The target was a YlxR family protein from a Deltaproteobacteria bacterium, and the sequence used may represent just one domain of it. The site lay mainly on two helical stretches and the loops beside them, a surface rich in alanine, with a tryptophan and several charged residues. The binder was a nanobody of 115 residues.

This was the target: MSVHEPVRTCVGCGARSPQRALVRFVAGPAGLRVDGRRRAPGRGGYLHASPECWRAFARRRGPVRSLRVSPAPAERAALVAALAAAEAERGEG

This was the starting nanobody: QLQLVESGGGLVQAGGSMRLSCAASRNISNYFMGWHRQAPGKQRELVAKIMDDITYYADSVKGRFTISRDNTKNTVYLQMNSLKVEDTAVYYCAAKKSLFDYHYWGQGTQVTVSS

Residue numbers run sequentially along each chain, without an antibody numbering scheme. At the outset, the nanobody's first two binding loops, CDR1 and CDR2, covered the target's Pro51, Trp54 and Arg55, and CDR2 also reached the helix carrying Val80 to Ala88. The third loop, CDR3, lay over the target's Ala49 and extended to Val23 and Glu92.

Every structure here was computed, and every gain, loss or tie was likewise an estimate rather than a measurement. Each round tested one or two swaps against the best design so far, which we will call the reference.

## Round 1: Lys97

The first swap put isoleucine in place of Lys97, a CDR3 residue that only grazed the target from Ala49 to Glu52. Interaction with the target was predicted to be disfavoured, and the starting design remained the reference. No reliable pose emerged. A branched, hydrophobic side chain may have suited this loop poorly, but such faint contacts explained little.

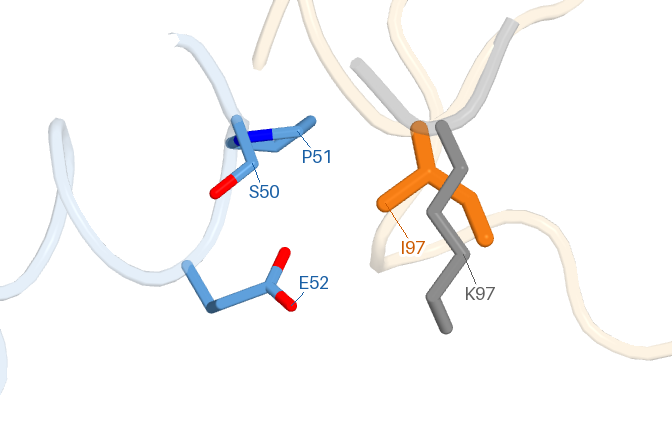
Isoleucine (orange) in place of Lys97 (gray) is laid onto the earlier pose, with the target's Ser50, Pro51 and Glu52 in blue. Only one of the repeated predictions is pictured each time, with dashes for its possible hydrogen bonds; the text follows the consensus of the predictions, so the two can differ.

## Round 2: Met51

Next came phenylalanine in place of Met51, which sat in CDR2 against the target's Pro51 and Trp54. Modelled recognition of the target was poorer, so methionine stayed. The variant could not be placed with confidence. Perhaps a flexible chain could settle between those two target rings where a rigid phenyl group could not.

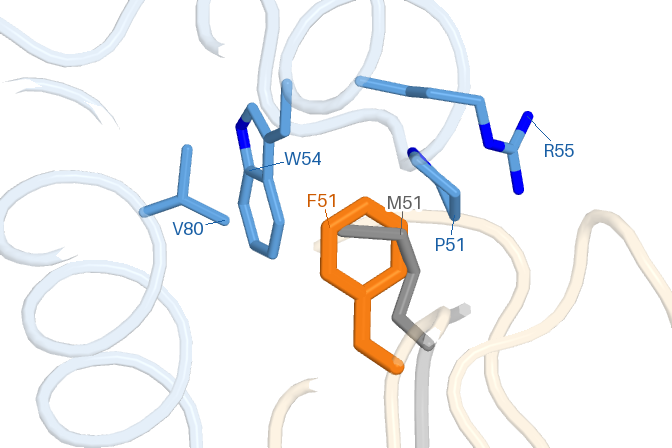
Phenylalanine in place of Met51 is shown with the target's Pro51, Trp54, Arg55 and Val80.

## Round 3: Lys96

Histidine in place of Lys96 altered a CDR3 residue that formed a salt bridge with the target's Glu92. For predicted binding, the swap was harmful, and it was dropped. Its pose was uncertain, but histidine is shorter and mostly uncharged at neutral pH, so it probably made a poor partner for glutamate.

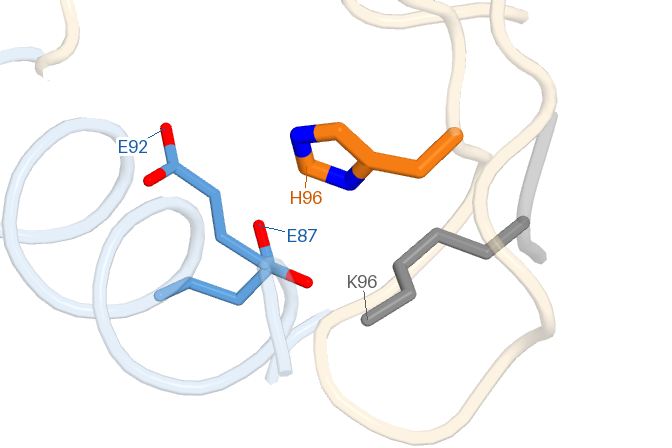
Histidine in place of Lys96 appears beside the target's Glu87 and Glu92.

## Round 4: Lys49

In CDR2, methionine went in place of Lys49, which had a salt bridge to the target's Glu87 and a hydrogen bond to the backbone of its Ala84. The prediction was a setback, and lysine was kept. There was no dependable structure to inspect. Methionine has similar length but lacks the charged amino group, which both contacts presumably required.

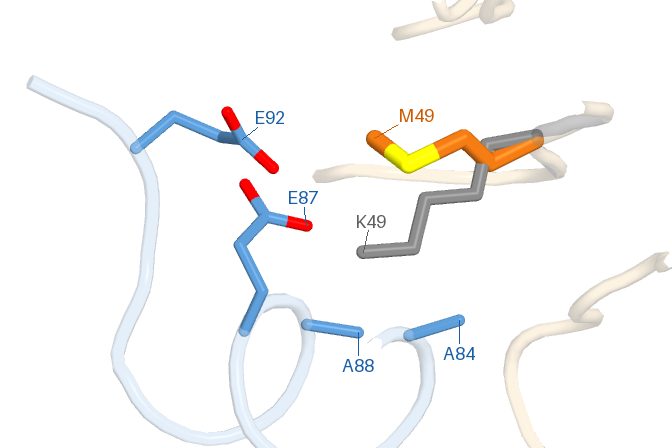
Methionine in place of Lys49 is overlaid on the earlier pose, near the target's Ala84, Glu87, Ala88 and Glu92.

## Round 5: Ser98 and Tyr102

Two CDR3 swaps came together, glycine in place of Ser98 and glutamate in place of Tyr102. The serine had hydrogen-bonded to the backbone of the target's Ala49, while the tyrosine had no lasting contact. The pair brought a loss in predicted affinity and was discarded, with its pose unresolved. Glycine might have loosened the loop, or glutamate might have been unwelcome near the target's acidic residues, but the effects could not be separated.

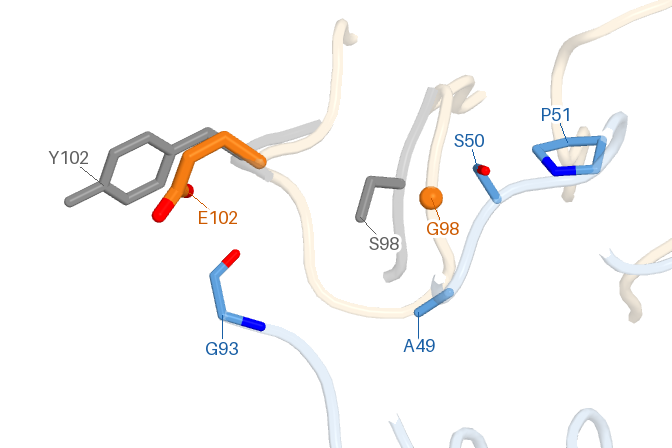
Glycine in place of Ser98 and glutamate in place of Tyr102 are laid onto the earlier pose, with the target's Ala49, Ser50, Pro51 and Gly93.

## Round 6: His103

Asparagine was tried in place of His103, a CDR3 residue that leaned on the target's Glu92 and hydrogen-bonded to it. The computed interaction was essentially unaffected, and the reference stood. Asparagine merely brushed the target's Gly93, while the binder's Lys49 gained packing against the target's Glu87. The histidine's contact therefore seemed dispensable, or easily offset.

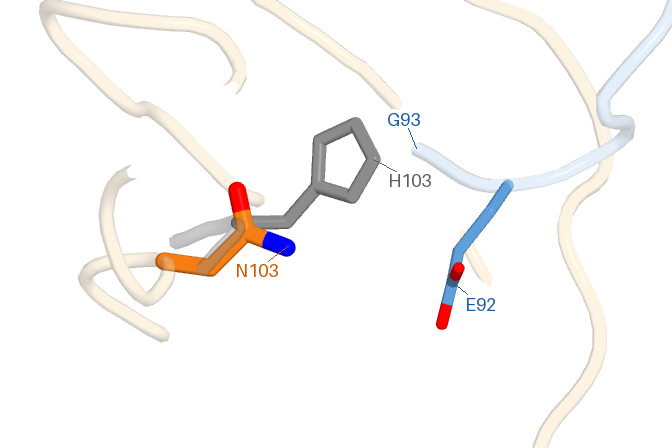
Asparagine in place of His103 is drawn with the target's Glu92 and Gly93.

## Round 7: Tyr31 and Phe100

This round combined phenylalanine in place of Tyr31 with glutamate in place of Phe100. The CDR1 tyrosine had scarcely reached the target's Pro51, whereas the CDR3 phenylalanine rested on its Ala21, Leu22, Val23 and Ala49. Predicted recognition was poorer, and neither swap was retained. No trustworthy pose was found. A charge on that hydrophobic patch was a plausible cause, although neither change was tested alone.

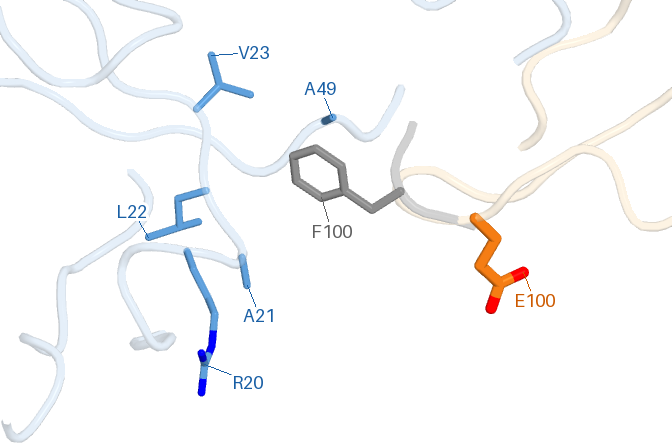
Glutamate in place of Phe100 is shown with the target's Arg20, Ala21, Leu22, Val23 and Ala49.

## Round 8: Lys97

Glutamine in place of Lys97 revisited the CDR3 position that skimmed the target's Ala49 to Glu52. The swap was harmful to modelled binding and was set aside. The complex could not be modelled with confidence. Losing a positive charge near the target's Glu52 may have mattered in this version of the nanobody, though the lysine had shown no salt bridge.

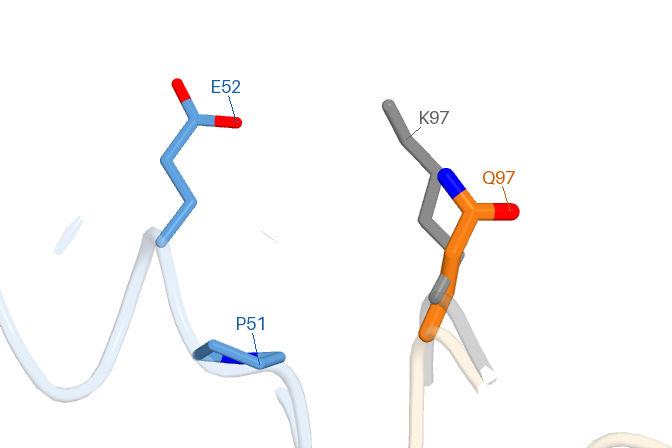
Glutamine in place of Lys97 appears with the target's Pro51 and Glu52.

## Round 9: Asn30

In CDR1, lysine went in place of Asn30, which hydrogen-bonded to the target's Arg55. This was likely a setback, by the computed comparison, and asparagine stayed. The new contacts remained uncertain. Asparagine can accept a hydrogen bond from arginine, whereas a charged lysine cannot and would probably be repelled.

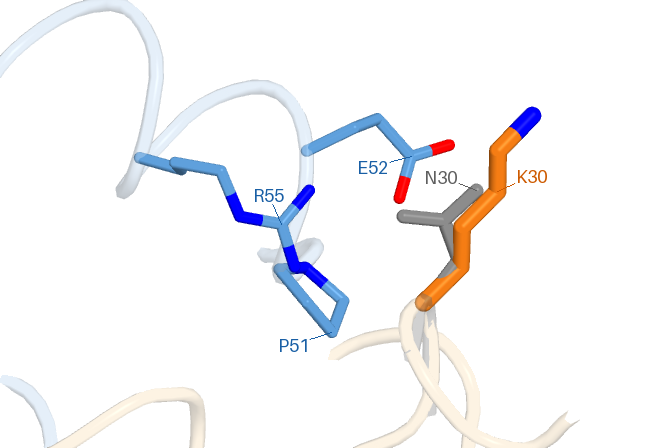
Lysine in place of Asn30 is superimposed on the earlier pose, beside the target's Pro51, Glu52 and Arg55.

## Round 10: Phe100

Valine in place of Phe100 changed the CDR3 ring that covered the target's Ala21, Leu22, Val23 and Ala49. Predicted affinity fell, so the reference kept phenylalanine. Although no firm pose resulted, the outcome suggested that hydrophobicity alone was insufficient here. Valine was probably too short to span the patch.

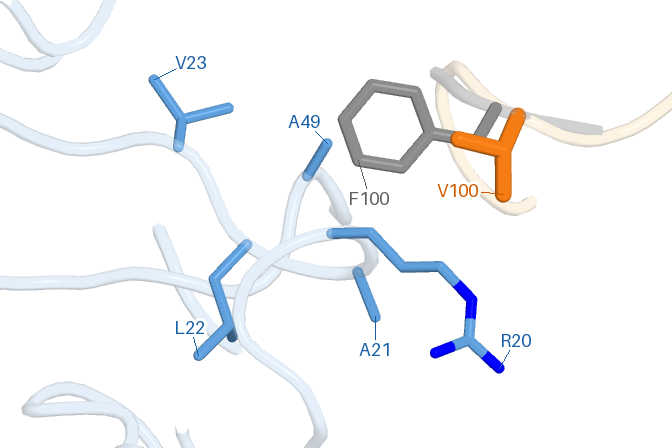
Valine in place of Phe100 is drawn with the target's Arg20 to Val23 and Ala49.

## Round 11: Tyr56

Isoleucine was put in place of Tyr56, a CDR2 residue lying against the target's Ala85 and Ala88. Interaction with the target was predicted to be favoured, and this variant became the reference. Isoleucine kept both contacts and added the target's Ala84. These alanines offered a shallow face of methyl groups, which a compact aliphatic side chain apparently fitted better than a large ring with a polar tip.

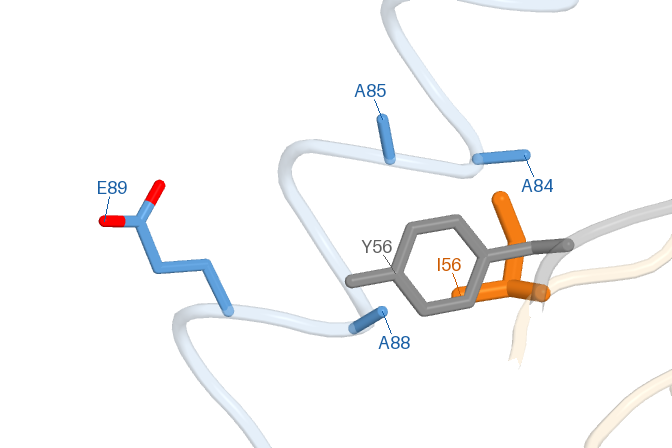
Isoleucine in place of Tyr56 is shown with the target's Ala84, Ala85, Ala88 and Glu89.

## Round 12: Ser98

With Ile56 carried forward, phenylalanine went in place of Ser98, the CDR3 residue hydrogen-bonded to the backbone of the target's Ala49. Modelled recognition was far poorer, and the swap was rejected. The variant had no convincing pose. A phenyl side chain cannot make that hydrogen bond, and its bulk probably crowded a spot where the two chains ran close together.

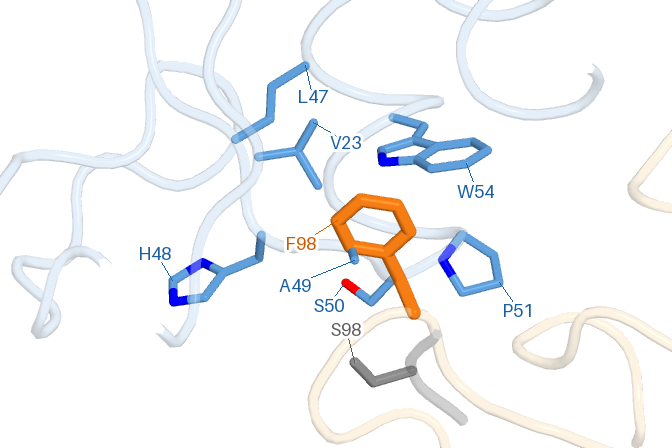
Phenylalanine in place of Ser98 is laid onto the earlier pose, among target residues including His48, Ala49, Ser50 and Trp54.

## Round 13: Lys97

Then came arginine in place of Lys97, which still made only glancing contact with the target's Ala49 to Glu52. For predicted binding this was inconsequential, and lysine remained. Arginine did form a salt bridge with the target's Glu52, and the binder's Ile54 gained packing on the target's Ala81. A salt bridge can repay little more than the cost of displacing water, which may explain the tie.

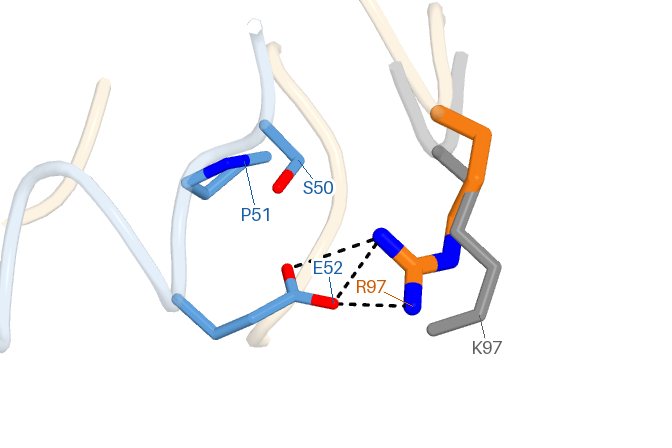
Arginine in place of Lys97 appears beside the target's Ser50, Pro51 and Glu52.

## Round 14: Phe100

Tyrosine in place of Phe100 added a hydroxyl to the ring lying on the target's Ala21, Leu22, Val23 and Ala49. The prediction was a wash, leaving the reference unchanged. Tyrosine held those contacts except for Leu22. Taken with the valine result, this suggested that the patch favoured an aromatic ring and gained nothing from the hydroxyl.

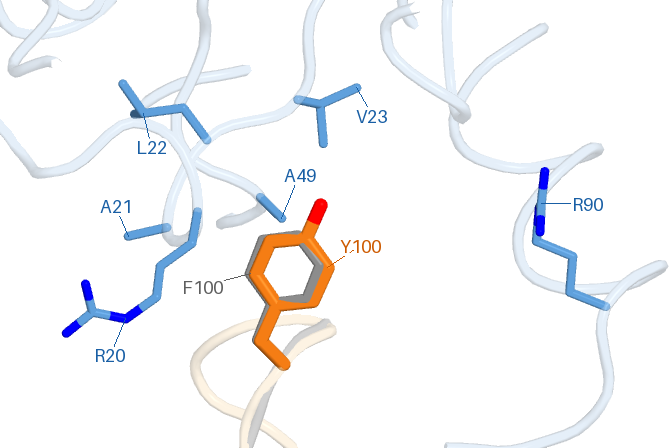
Tyrosine in place of Phe100 is drawn with the target's Arg20 to Val23, Ala49 and Arg90.

## Round 15: Ser98 and Tyr102

Asparagine in place of Ser98 was paired with serine in place of Tyr102. As before, Ser98 hydrogen-bonded to the target backbone at Ala49, and Tyr102 had no persistent partner on the target. Predicted affinity rose, and both swaps joined Ile56 in the reference. Asparagine preserved the hydrogen bond and also nestled against Ala49, while the new Ser102 made no steady contact. The added packing may have helped, but neither swap could be credited alone.

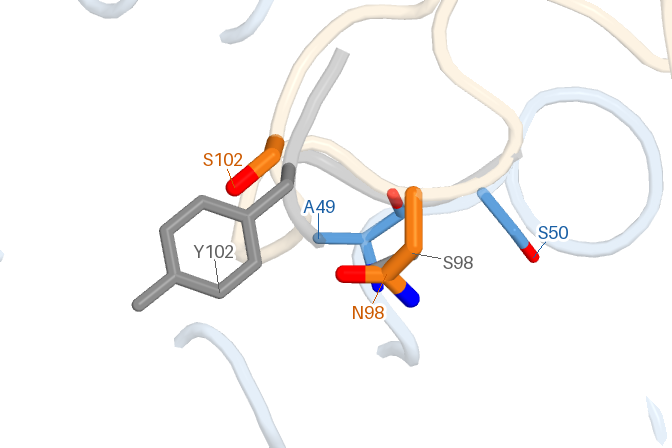
Asparagine in place of Ser98 and serine in place of Tyr102 are shown with the target's Ala49 and Ser50.

## Round 16: Lys97

Glutamine in place of Lys97 was now tested in the updated CDR3, where the lysine lightly touched the target's Ala49, Ser50 and Pro51. The computed interaction was about the same, and the reference kept lysine. Glutamine brushed the same residues. This swap had fared worse in round 8, so its effect seemed to depend on the surrounding design. One possible reason was that the lysine no longer reached the target's Glu52, leaving less to lose.

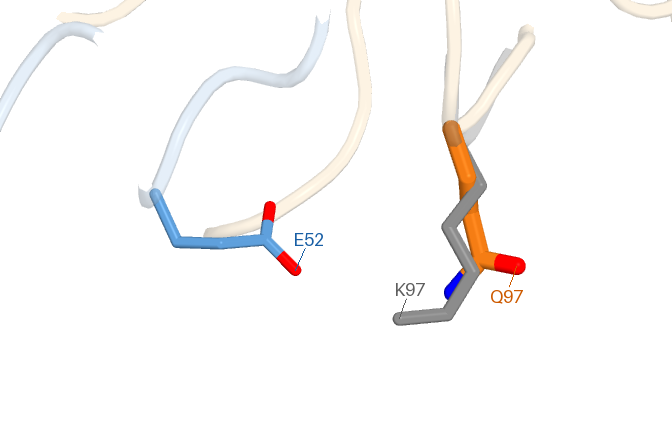
Glutamine in place of Lys97 is drawn with the target's Glu52.

## Round 17: Leu99

Arginine went in place of Leu99, a CDR3 residue seated against the target's Ala49, Trp54 and Glu87, with its backbone hydrogen-bonded to that of Ala49. The swap was very harmful to predicted binding, and leucine stayed. No reliable arrangement of the complex emerged. Despite the nearby glutamate, burying a charge among largely nonpolar groups was probably costly, and the target's Arg90 may have added repulsion.

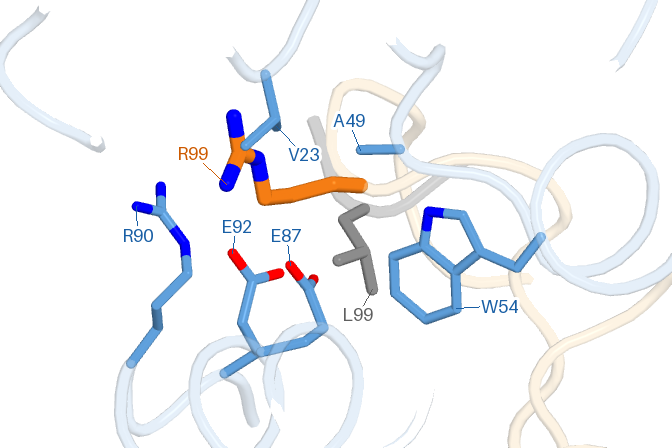
Arginine in place of Leu99 appears among the target's Val23, Ala49, Trp54, Glu87, Arg90 and Glu92.

## Round 18: Leu99

Tryptophan went in place of Leu99, the same residue seated against the target's Ala49, Trp54 and Glu87. The prediction was an improvement, and the variant became the reference. Tryptophan kept those contacts and the backbone bond to Ala49, extended to the target's Val23, Leu83, Ala86 and Arg90, and made a hydrogen bond from its own backbone to Arg90. Its broad ring system probably filled space that leucine had left open.

The neighbouring contacts shifted too. The binder's Phe32 and Lys49 gained packing on the target's Glu87, and its Ile54 on the target's Ala84. Meanwhile, Phe32 lost contact with the target's Ala49, and Lys49 lost its hydrogen bond to the Ala84 backbone.

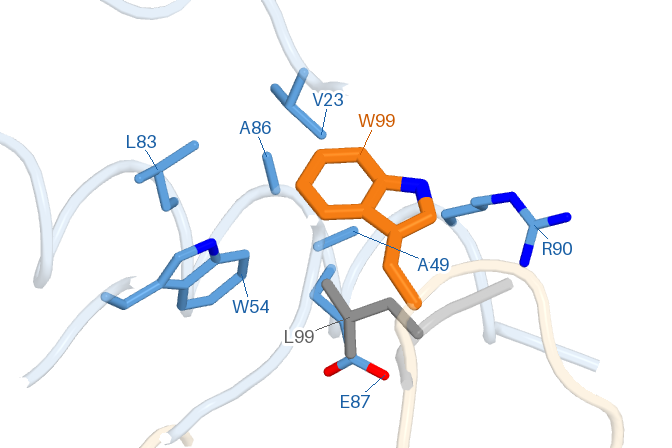
Tryptophan in place of Leu99 is shown among the target's Val23, Ala49, Trp54, Leu83, Ala86, Glu87 and Arg90.

## What the predictions favoured

The best design overall carried isoleucine in place of Tyr56, asparagine in place of Ser98, tryptophan in place of Leu99 and serine in place of Tyr102. It was predicted to be far better than the start, and its interface was modelled with confidence.

This was its sequence: QLQLVESGGGLVQAGGSMRLSCAASRNISNYFMGWHRQAPGKQRELVAKIMDDITIYADSVKGRFTISRDNTKNTVYLQMNSLKVEDTAVYYCAAKKNWFDSHYWGQGTQVTVSS

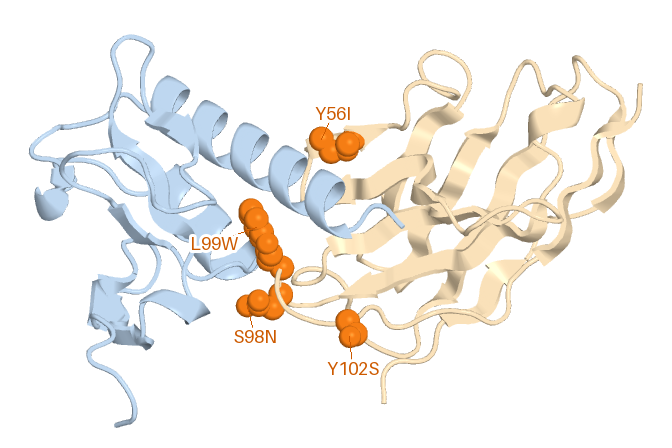
The whole final complex is shown with the target in pale blue, the binder in pale orange and the side chains that differ from the start as orange spheres.

The predictions favoured a binder centred on three consecutive CDR3 positions. Position 98 suited a small polar side chain able to hydrogen-bond to the backbone of the target's Ala49. Position 99 suited a large hydrophobic ring between the target's Trp54 and the helix bearing Leu83 to Arg90. Position 100 suited phenylalanine or tyrosine over the target's Ala21 and Val23.

Around that core, the models preferred isoleucine at binder position 56 for the alanine-rich helix, and flexible methionine over phenylalanine at 51. They also favoured complementary polar groups, with the binder's Lys49 and Lys96 both ending up paired with the target's Glu87, and its Asn30, alongside the untested Asp52, engaging the target's Arg55. Binder positions 97 and 103 offered no predicted gain from the swaps tried, though removing the charge at 97 was not always harmless.

The things to avoid, by these predictions, were bulk at binder position 98, positive charge at 99 or 30, a small side chain or probably an acidic one at 100, and loss of the lysines at 49 and 96.